# Side-chain replacements in a minibinder against an Aeromonas Sel1 repeat protein

The target is a Sel1 repeat family protein from Aeromonas sp., possibly a single domain of it. Its site combines hydrophobic loop residues with a helical surface bordered by acidic side chains.

Target sequence: MLAPLVAVLLLTGCSHHQVASRTDSGIDEQLIFKSWREEPLGEVQQAAEQGDADAQGTLGEMYKDGQTVPQDLKQAYAWYSVAVTNRSSMDLIYVMERESVAEKLTPTALAEAQVIADRYIQQYPSQP

Starting sequence of the 84-residue binder: SEAEEKLREKLREAKKKTRDELWEQYEELQEEVEEKVKAEIKKTGDEKKAKADGQAEYQKEKAEIEAPVGEKAKATVAKILAAA

In silico complex, binder last:
Amino acid sequence: MLAPLVAVLLLTGCSHHQVASRTDSGIDEQLIFKSWREEPLGEVQQAAEQGDADAQGTLGEMYKDGQTVPQDLKQAYAWYSVAVTNRSSMDLIYVMERESVAEKLTPTALAEAQVIADRYIQQYPSQP
Amino acid sequence: SEAEEKLREKLREAKKKTRDELWEQYEELQEEVEEKVKAEIKKTGDEKKAKADGQAEYQKEKAEIEAPVGEKAKATVAKILAAA
Repeated sequence: MLAPLVAVLLLTGCSHHQVASRTDSGIDEQLIFKSWREEPLGEVQQAAEQGDADAQGTLGEMYKDGQTVPQDLKQAYAWYSVAVTNRSSMDLIYVMERESVAEKLTPTALAEAQVIADRYIQQYPSQP
Repeated sequence: SEAEEKLREKLREAKKKTRDELWEQYEELQEEVEEKVKAEIKKTGDEKKAKADGQAEYQKEKAEIEAPVGEKAKATVAKILAAA
């Protein structure tokens, strides 16, 4: 009786430790949305351009931080705007990050960033 | 002035703290929901439904996390301005 109960609990997911995926090369498969923060620029950029809103937000962070690409706050503003429009899983953070970036831009640079953002929103709609 | 610059710095730091806390809450929520999705897959075998249920739960709880953020931010700004 107790042995079947333990097996049922493992099968019904009282613990995720039991999942075979912990040893599978596919364990990186995200269950509700993917985290892009540890992915190379090329993968993030390709996914962002294909409409992945979470990748779009991460690409905005990459341009803001300047770690993998030269810092470009206009690009950061634009990619945050796309991610927010496409309802990224963390979209409120990107609203706040976009505001932080906007505070660092001159009025002229901000206007340019908004034009870029409007173009990107048209070009990179969310994936179906 | 130096007083104005210090006030702006305190506001910037408070906004950053709010963003960092929200980031942690989103990450914790994703982990919690994905654990439940894995459990449902094991129980039912229906991956598509389990993932859809998880996404719906994530969106519902995300809205609950986000609802107080505006009022908390207003209170923090008011407190900083009152101290100046």

All structures and binding effects described here are computed predictions, not experimental measurements.

The binder's first helix lays T18, R19, L22, W23 and Y26 across a patch formed by target M90, L92, I93 and M96, while binder K15 and R19 form salt bridges to target E103 and E97, respectively. Further along, binder Q30 and E34 hydrogen-bond to the backbone of the target's L31–F33 loop. From the second helix, Y58 and K62 meet target S89 and D91. Each mutant is made from, and compared with, the current lead, initially this starting design.

## K51F+Q55Y

K51F+Q55Y ranks far worse than the starting design. Both original residues lie on the second helix and only graze target I32. The mutant, with two aromatic rings in their place, cannot be positioned reliably, so its contacts offer no explanation.

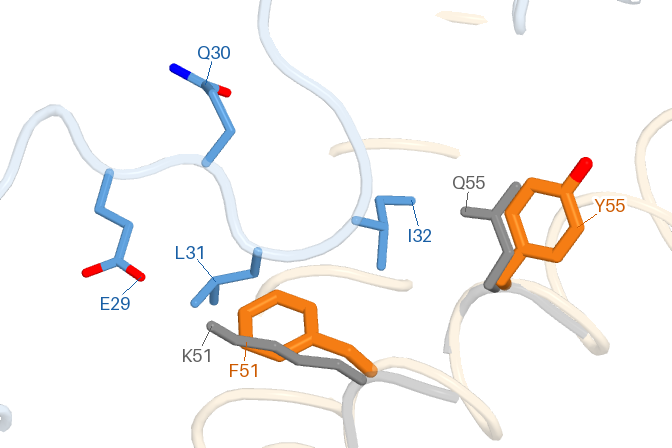
K51F+Q55Y overlaid on the earlier pose, with old side chains in gray, new ones in orange and target E29, Q30, L31 and I32 in blue. Each close-up shows one of several predicted models, with close polar atoms joined by dashes; only those that persist from model to model count as bonds in the text.

## L22P+K43L

L22P+K43L is predicted to bind much more weakly. Binder L22 rests against target L92 and I93, whereas proline scarcely reaches I93, and the shifted binder loses contacts with target M96 and E103. Position 43 has no stable contact in either form. Proline, which lacks a backbone amide hydrogen, probably disturbs the first helix.

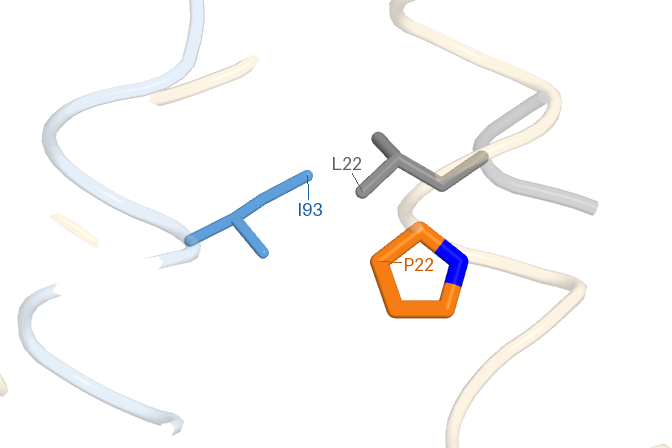
L22P beside target I93, with the old binder overlaid on the new pose.

## W23L+G54V

A large loss of binding is predicted for W23L+G54V. At binder position 23, leucine retains target R37 and M90 but loses I93, suggesting insufficient reach. Valine at 54, on the second helix, loses glycine's faint contact with target I32. The pose moves, and either replacement could be responsible.

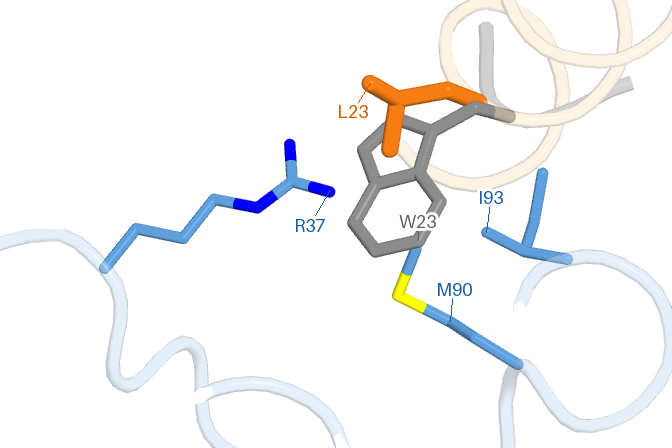
W23L with target R37, M90 and I93, overlaid in the new pose.

## Y58F+E66A

Y58F+E66A ranks about level with the current lead and is not retained. Without its hydroxyl, binder residue 58 loses a hydrogen bond to the target S89 backbone, but the ring still meets F33 and S89. Alanine at 66 removes a negative charge near target D91, along with most packing against L92. These effects may be small or may cancel.

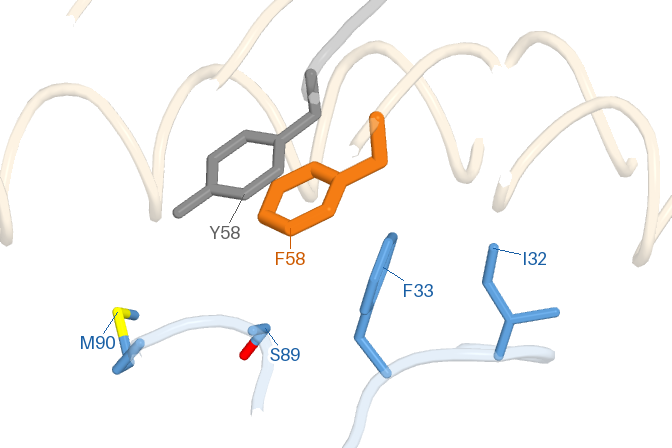
Y58F among target I32, F33, S89 and M90.

## R19N+K38I

R19N+K38I is predicted to diminish binding. Asparagine at 19 still touches target M96 but gives up arginine's packing and salt bridge with E97. Since binder residue 38 contacts target L31 either way, the lost charge pair is the likelier cause.

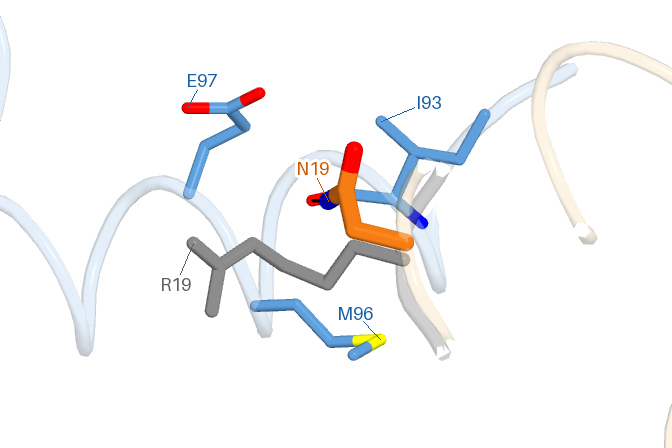
R19N near target I93, M96 and E97, overlaid in the new pose.

## L22I+E35F

Predicted binding is essentially unchanged by L22I+E35F, and the lead stands. Isoleucine at 22 preserves contact with target L92 and I93 and adds M96, suggesting that this patch accepts another aliphatic shape. Binder position 35 has no lasting partner before or after.

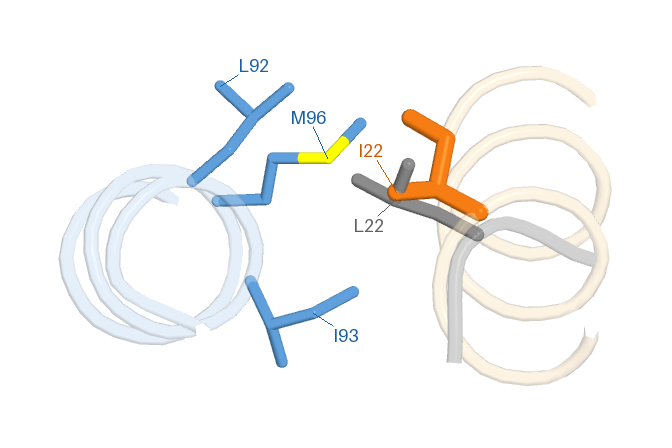
L22I with target L92, I93 and M96.

## E27R+K62E

The double charge reversal E27R+K62E ranks far worse. Binder E27 has no stable contact in the lead, but K62 pairs with target D91, which glutamate would be expected to repel. This remains an inference, because the mutant yields no dependable pose.

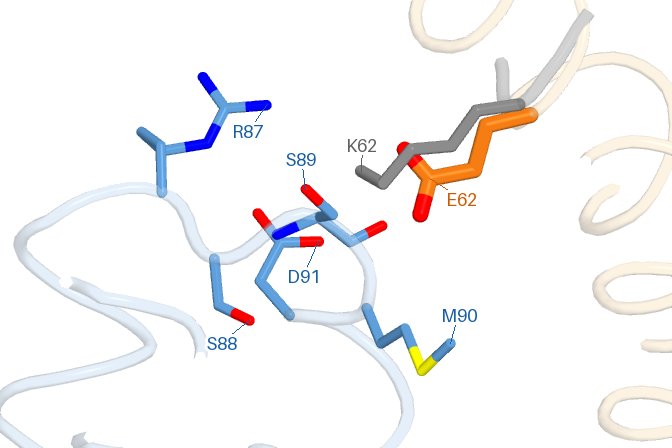
K62E overlaid on the earlier pose beside target residues R87 to D91.

## Q30F+E66Q

Q30F+E66Q is predicted to bind far more weakly. In the lead, binder Q30 hydrogen-bonds to the target F33 backbone, which a phenylalanine side chain cannot do, and binder E66 lies against target L92. The mutant's placement is too uncertain to show what either replacement does.

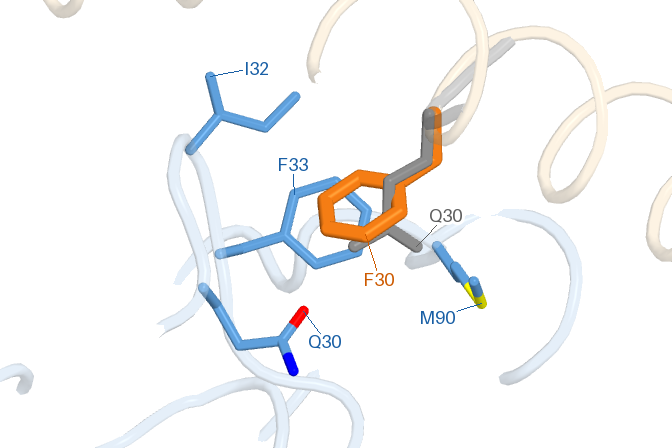
Q30F overlaid on the earlier pose with the target's Q30, I32, F33 and M90.

## K15F+Q59E

K15F+Q59E is predicted to bind more tightly and becomes the current lead. Binder position 15 trades its salt bridge with target E103 for packing against P4, L5, M96 and S100, and in the shifted pose binder R12 takes over that bridge. E59, on the second helix, only brushes target H17 and A20. Burial of the new ring plausibly drives the gain, although neither replacement is tested alone.

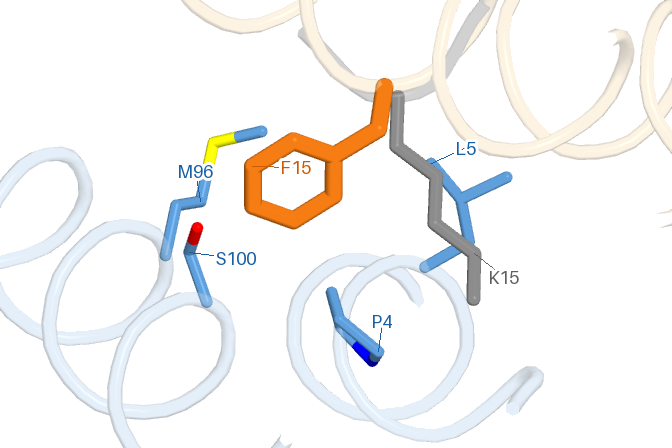
K15F with target P4, L5, M96 and S100, overlaid in the new pose.

## L11N+E34D

Against the new lead, L11N+E34D ranks far worse. Asparagine at 11 loses leucine's light contact with target L2 and L5, and binder F15 also parts from L5. At position 34, the hydrogen bonds move from the backbone of target I32 and F33 to that of L31 and I32. Poorer hydrophobic packing, the altered hold on the loop, or both may contribute.

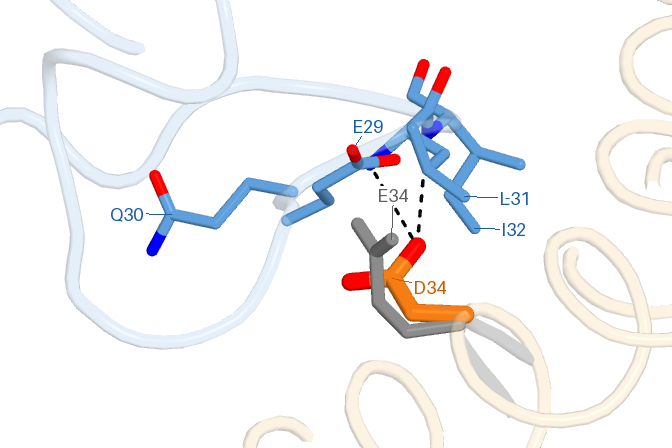
E34D with target E29, Q30, L31 and I32, overlaid in the new pose.

## Q30F+A63S

Q30F+A63S is predicted to diminish binding sharply. In this lead, binder Q30 hydrogen-bonds to target S89. Phenylalanine contacts target F33 and M90 but forfeits that bond, and binder E34 loses its bond to target I32. Binder S63 merely skims target S15. Both mutants carrying Q30F fare badly, which suggests that position 30 needs a polar group.

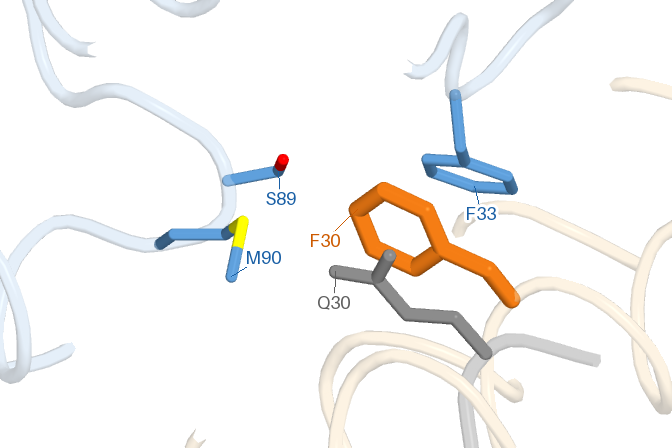
Q30F beside target F33, S89 and M90.

## R19Q+K74P

R19Q+K74P ranks much worse than the current lead. Glutamine at 19, like asparagine, keeps target M96 but loses E97. Proline at 74 abandons a contact with target L9 and may distort the second helix, so the missing salt bridge need not be the whole cause.

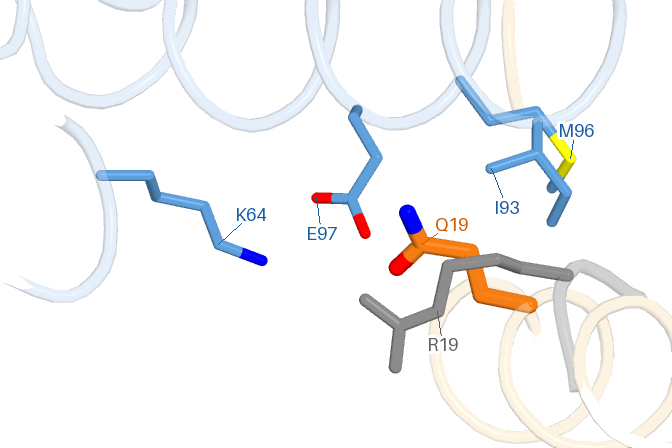
R19Q with target K64, I93, M96 and E97.

## R12L+V37I

R12L+V37I makes little difference to the ranking and is set aside. Leucine at 12 drops the salt bridge to target E103, while the larger isoleucine at 37 turns a marginal contact with target I32 into packing. Either the bridge matters little or the new contacts offset its loss.

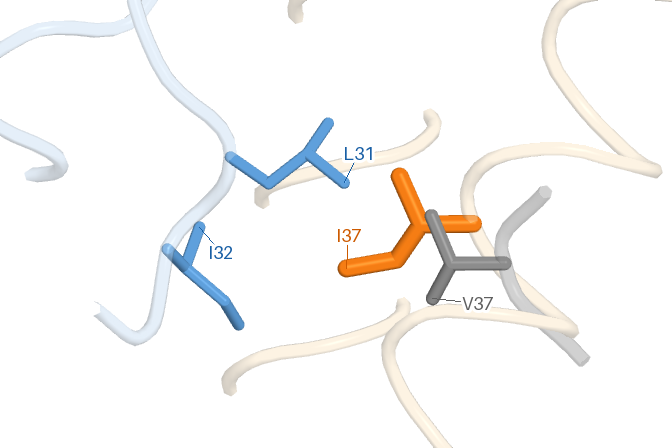
V37I next to target L31 and I32.

## W23R+K74L

W23R+K74L is predicted to bind about as tightly as the lead, which stays in place. Arginine at 23 is long enough to keep target I93 and forms salt bridges with E61 and E97, perhaps compensating for the lost ring and the nearby positive charge of target R37. Leucine at 74 preserves the contact with target L9.

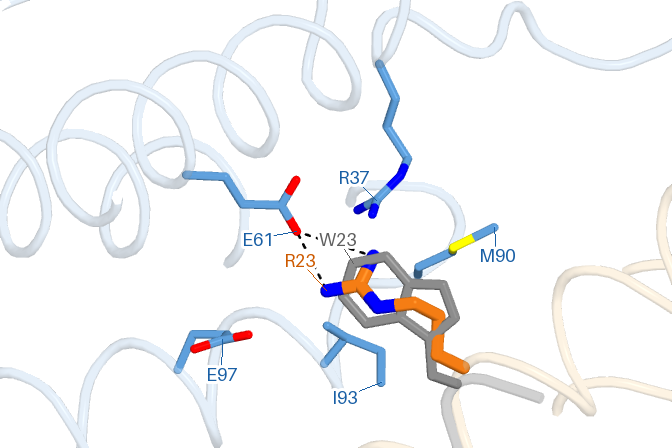
W23R among target R37, E61, M90, I93 and E97.

## R19E+Q30W

R19E+Q30W is predicted to bind far more weakly. Glutamate at 19 still lies against target M96 and E97, but now faces E97 with a like charge. Tryptophan at 30 keeps target F33 and loses the hydrogen bond to S89. With packing largely preserved, the polar changes are the probable cause.

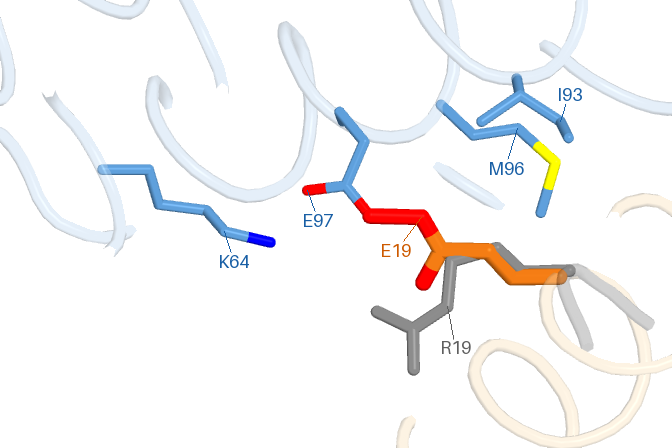
R19E near target K64, I93, M96 and E97.

## E34N+A73Y

E34N+A73Y is predicted to boost binding and is carried forward as the current lead. Asparagine at 34 maintains the hydrogen bonds to the backbone of target I32 and F33, so neither glutamate's length nor its charge appears essential. On the second helix, where A73 has no stable contact, tyrosine reaches target L9 and hydrogen-bonds to the L5 backbone. That added anchor may explain the gain, though the pair is not separated.

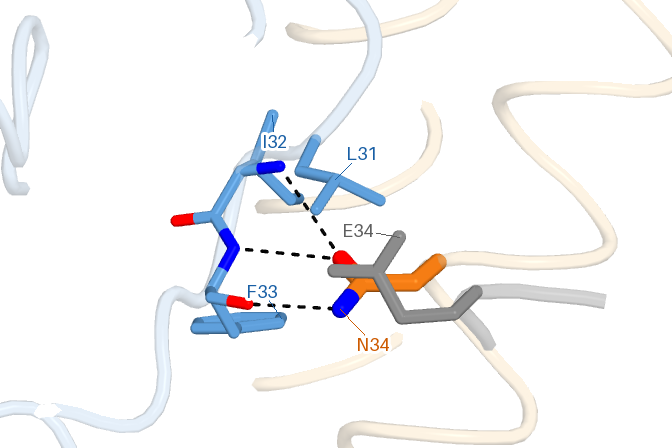
E34N beside target L31, I32 and F33.

## W23R+G70A

W23R+G70A ranks on a par with the new lead and is not kept. Arginine again holds target I93 and pairs with E61, while giving up tryptophan's contacts with M90 and E97. Alanine at 70 loses only a glancing contact with target L9.

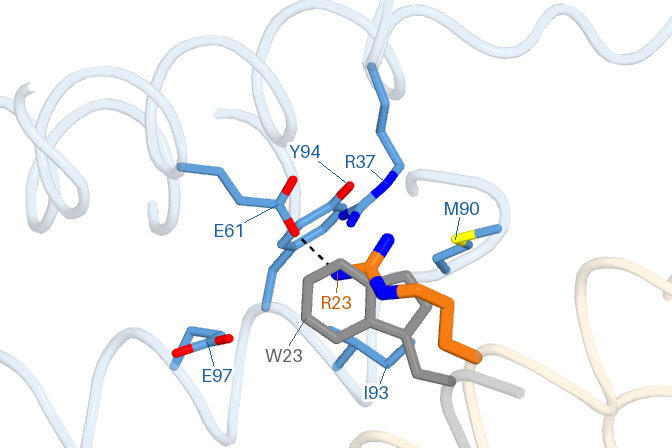
W23R with target R37, E61, M90, I93, Y94 and E97.

## Q30T+E59K

Q30T+E59K is predicted to diminish binding greatly. Threonine at 30 still meets target F33 but, although polar, seems too short to bond to S89. Lysine at 59 loses a faint contact with target H17, and this charge reversal may also contribute.

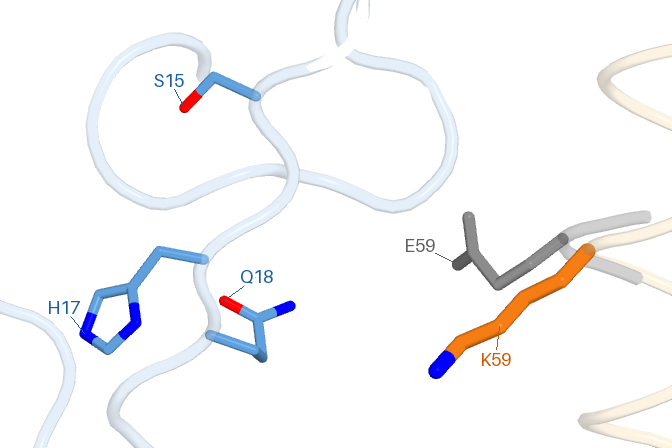
E59K with target S15, H17 and Q18.

## K16D+W23R

K16D+W23R leaves predicted binding about the same, and the lead is unchanged. Binder position 16 has no persistent contact in either form. Arginine at 23 once more touches target I93 and bridges to E61 and E97, apparently an even exchange for tryptophan's broader packing.

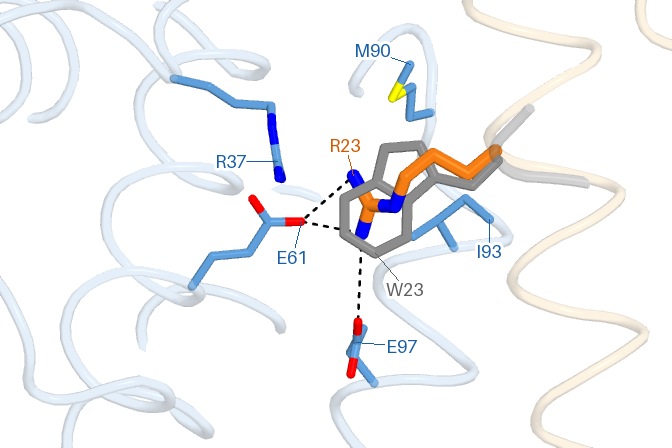
W23R beside target R37, E61, M90, I93 and E97.

## K15F+E34N+Q59E+A73Y

The best design overall combines K15F+Q59E with E34N+A73Y. It ranks far better than the start, and its interface is predicted with confidence.

Final sequence: SEAEEKLREKLREAFKKTRDELWEQYEELQEEVNEKVKAEIKKTGDEKKAKADGQAEYEKEKAEIEAPVGEKYKATVAKILAAA

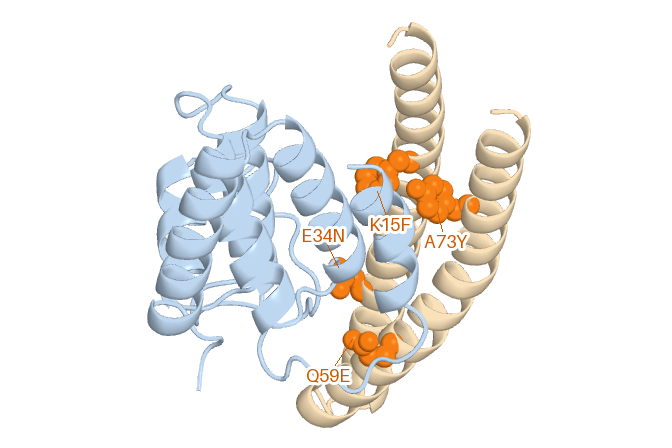
The final complex, with the target in pale blue, the binder in pale orange and the side chains of K15F+E34N+Q59E+A73Y as orange spheres.

The predictions favor a binder that covers target M90, L92, I93 and M96 with T18, Y26, an aliphatic residue at 22 and a long side chain at 23, where tryptophan and arginine rank alike. They also favor aromatic residues at binder positions 15 and 73 that extend the interface onto target L5, V8 and L9, although each is introduced alongside another replacement.

Around this hydrophobic surface, the preferred binder has arginine at 19 for target E97, glutamine at 30 for target F33 and S89, and asparagine or glutamate at 34 for the target loop backbone. It also keeps an aromatic ring at 58 and lysine at 62, facing target S89 and D91. On the evidence of paired replacements, the changes to avoid are proline within either helix, loss of positive charge at 19 or 62, aromatic residues or threonine at 30, and the combinations K51F+Q55Y, W23L+G54V and L11N+E34D.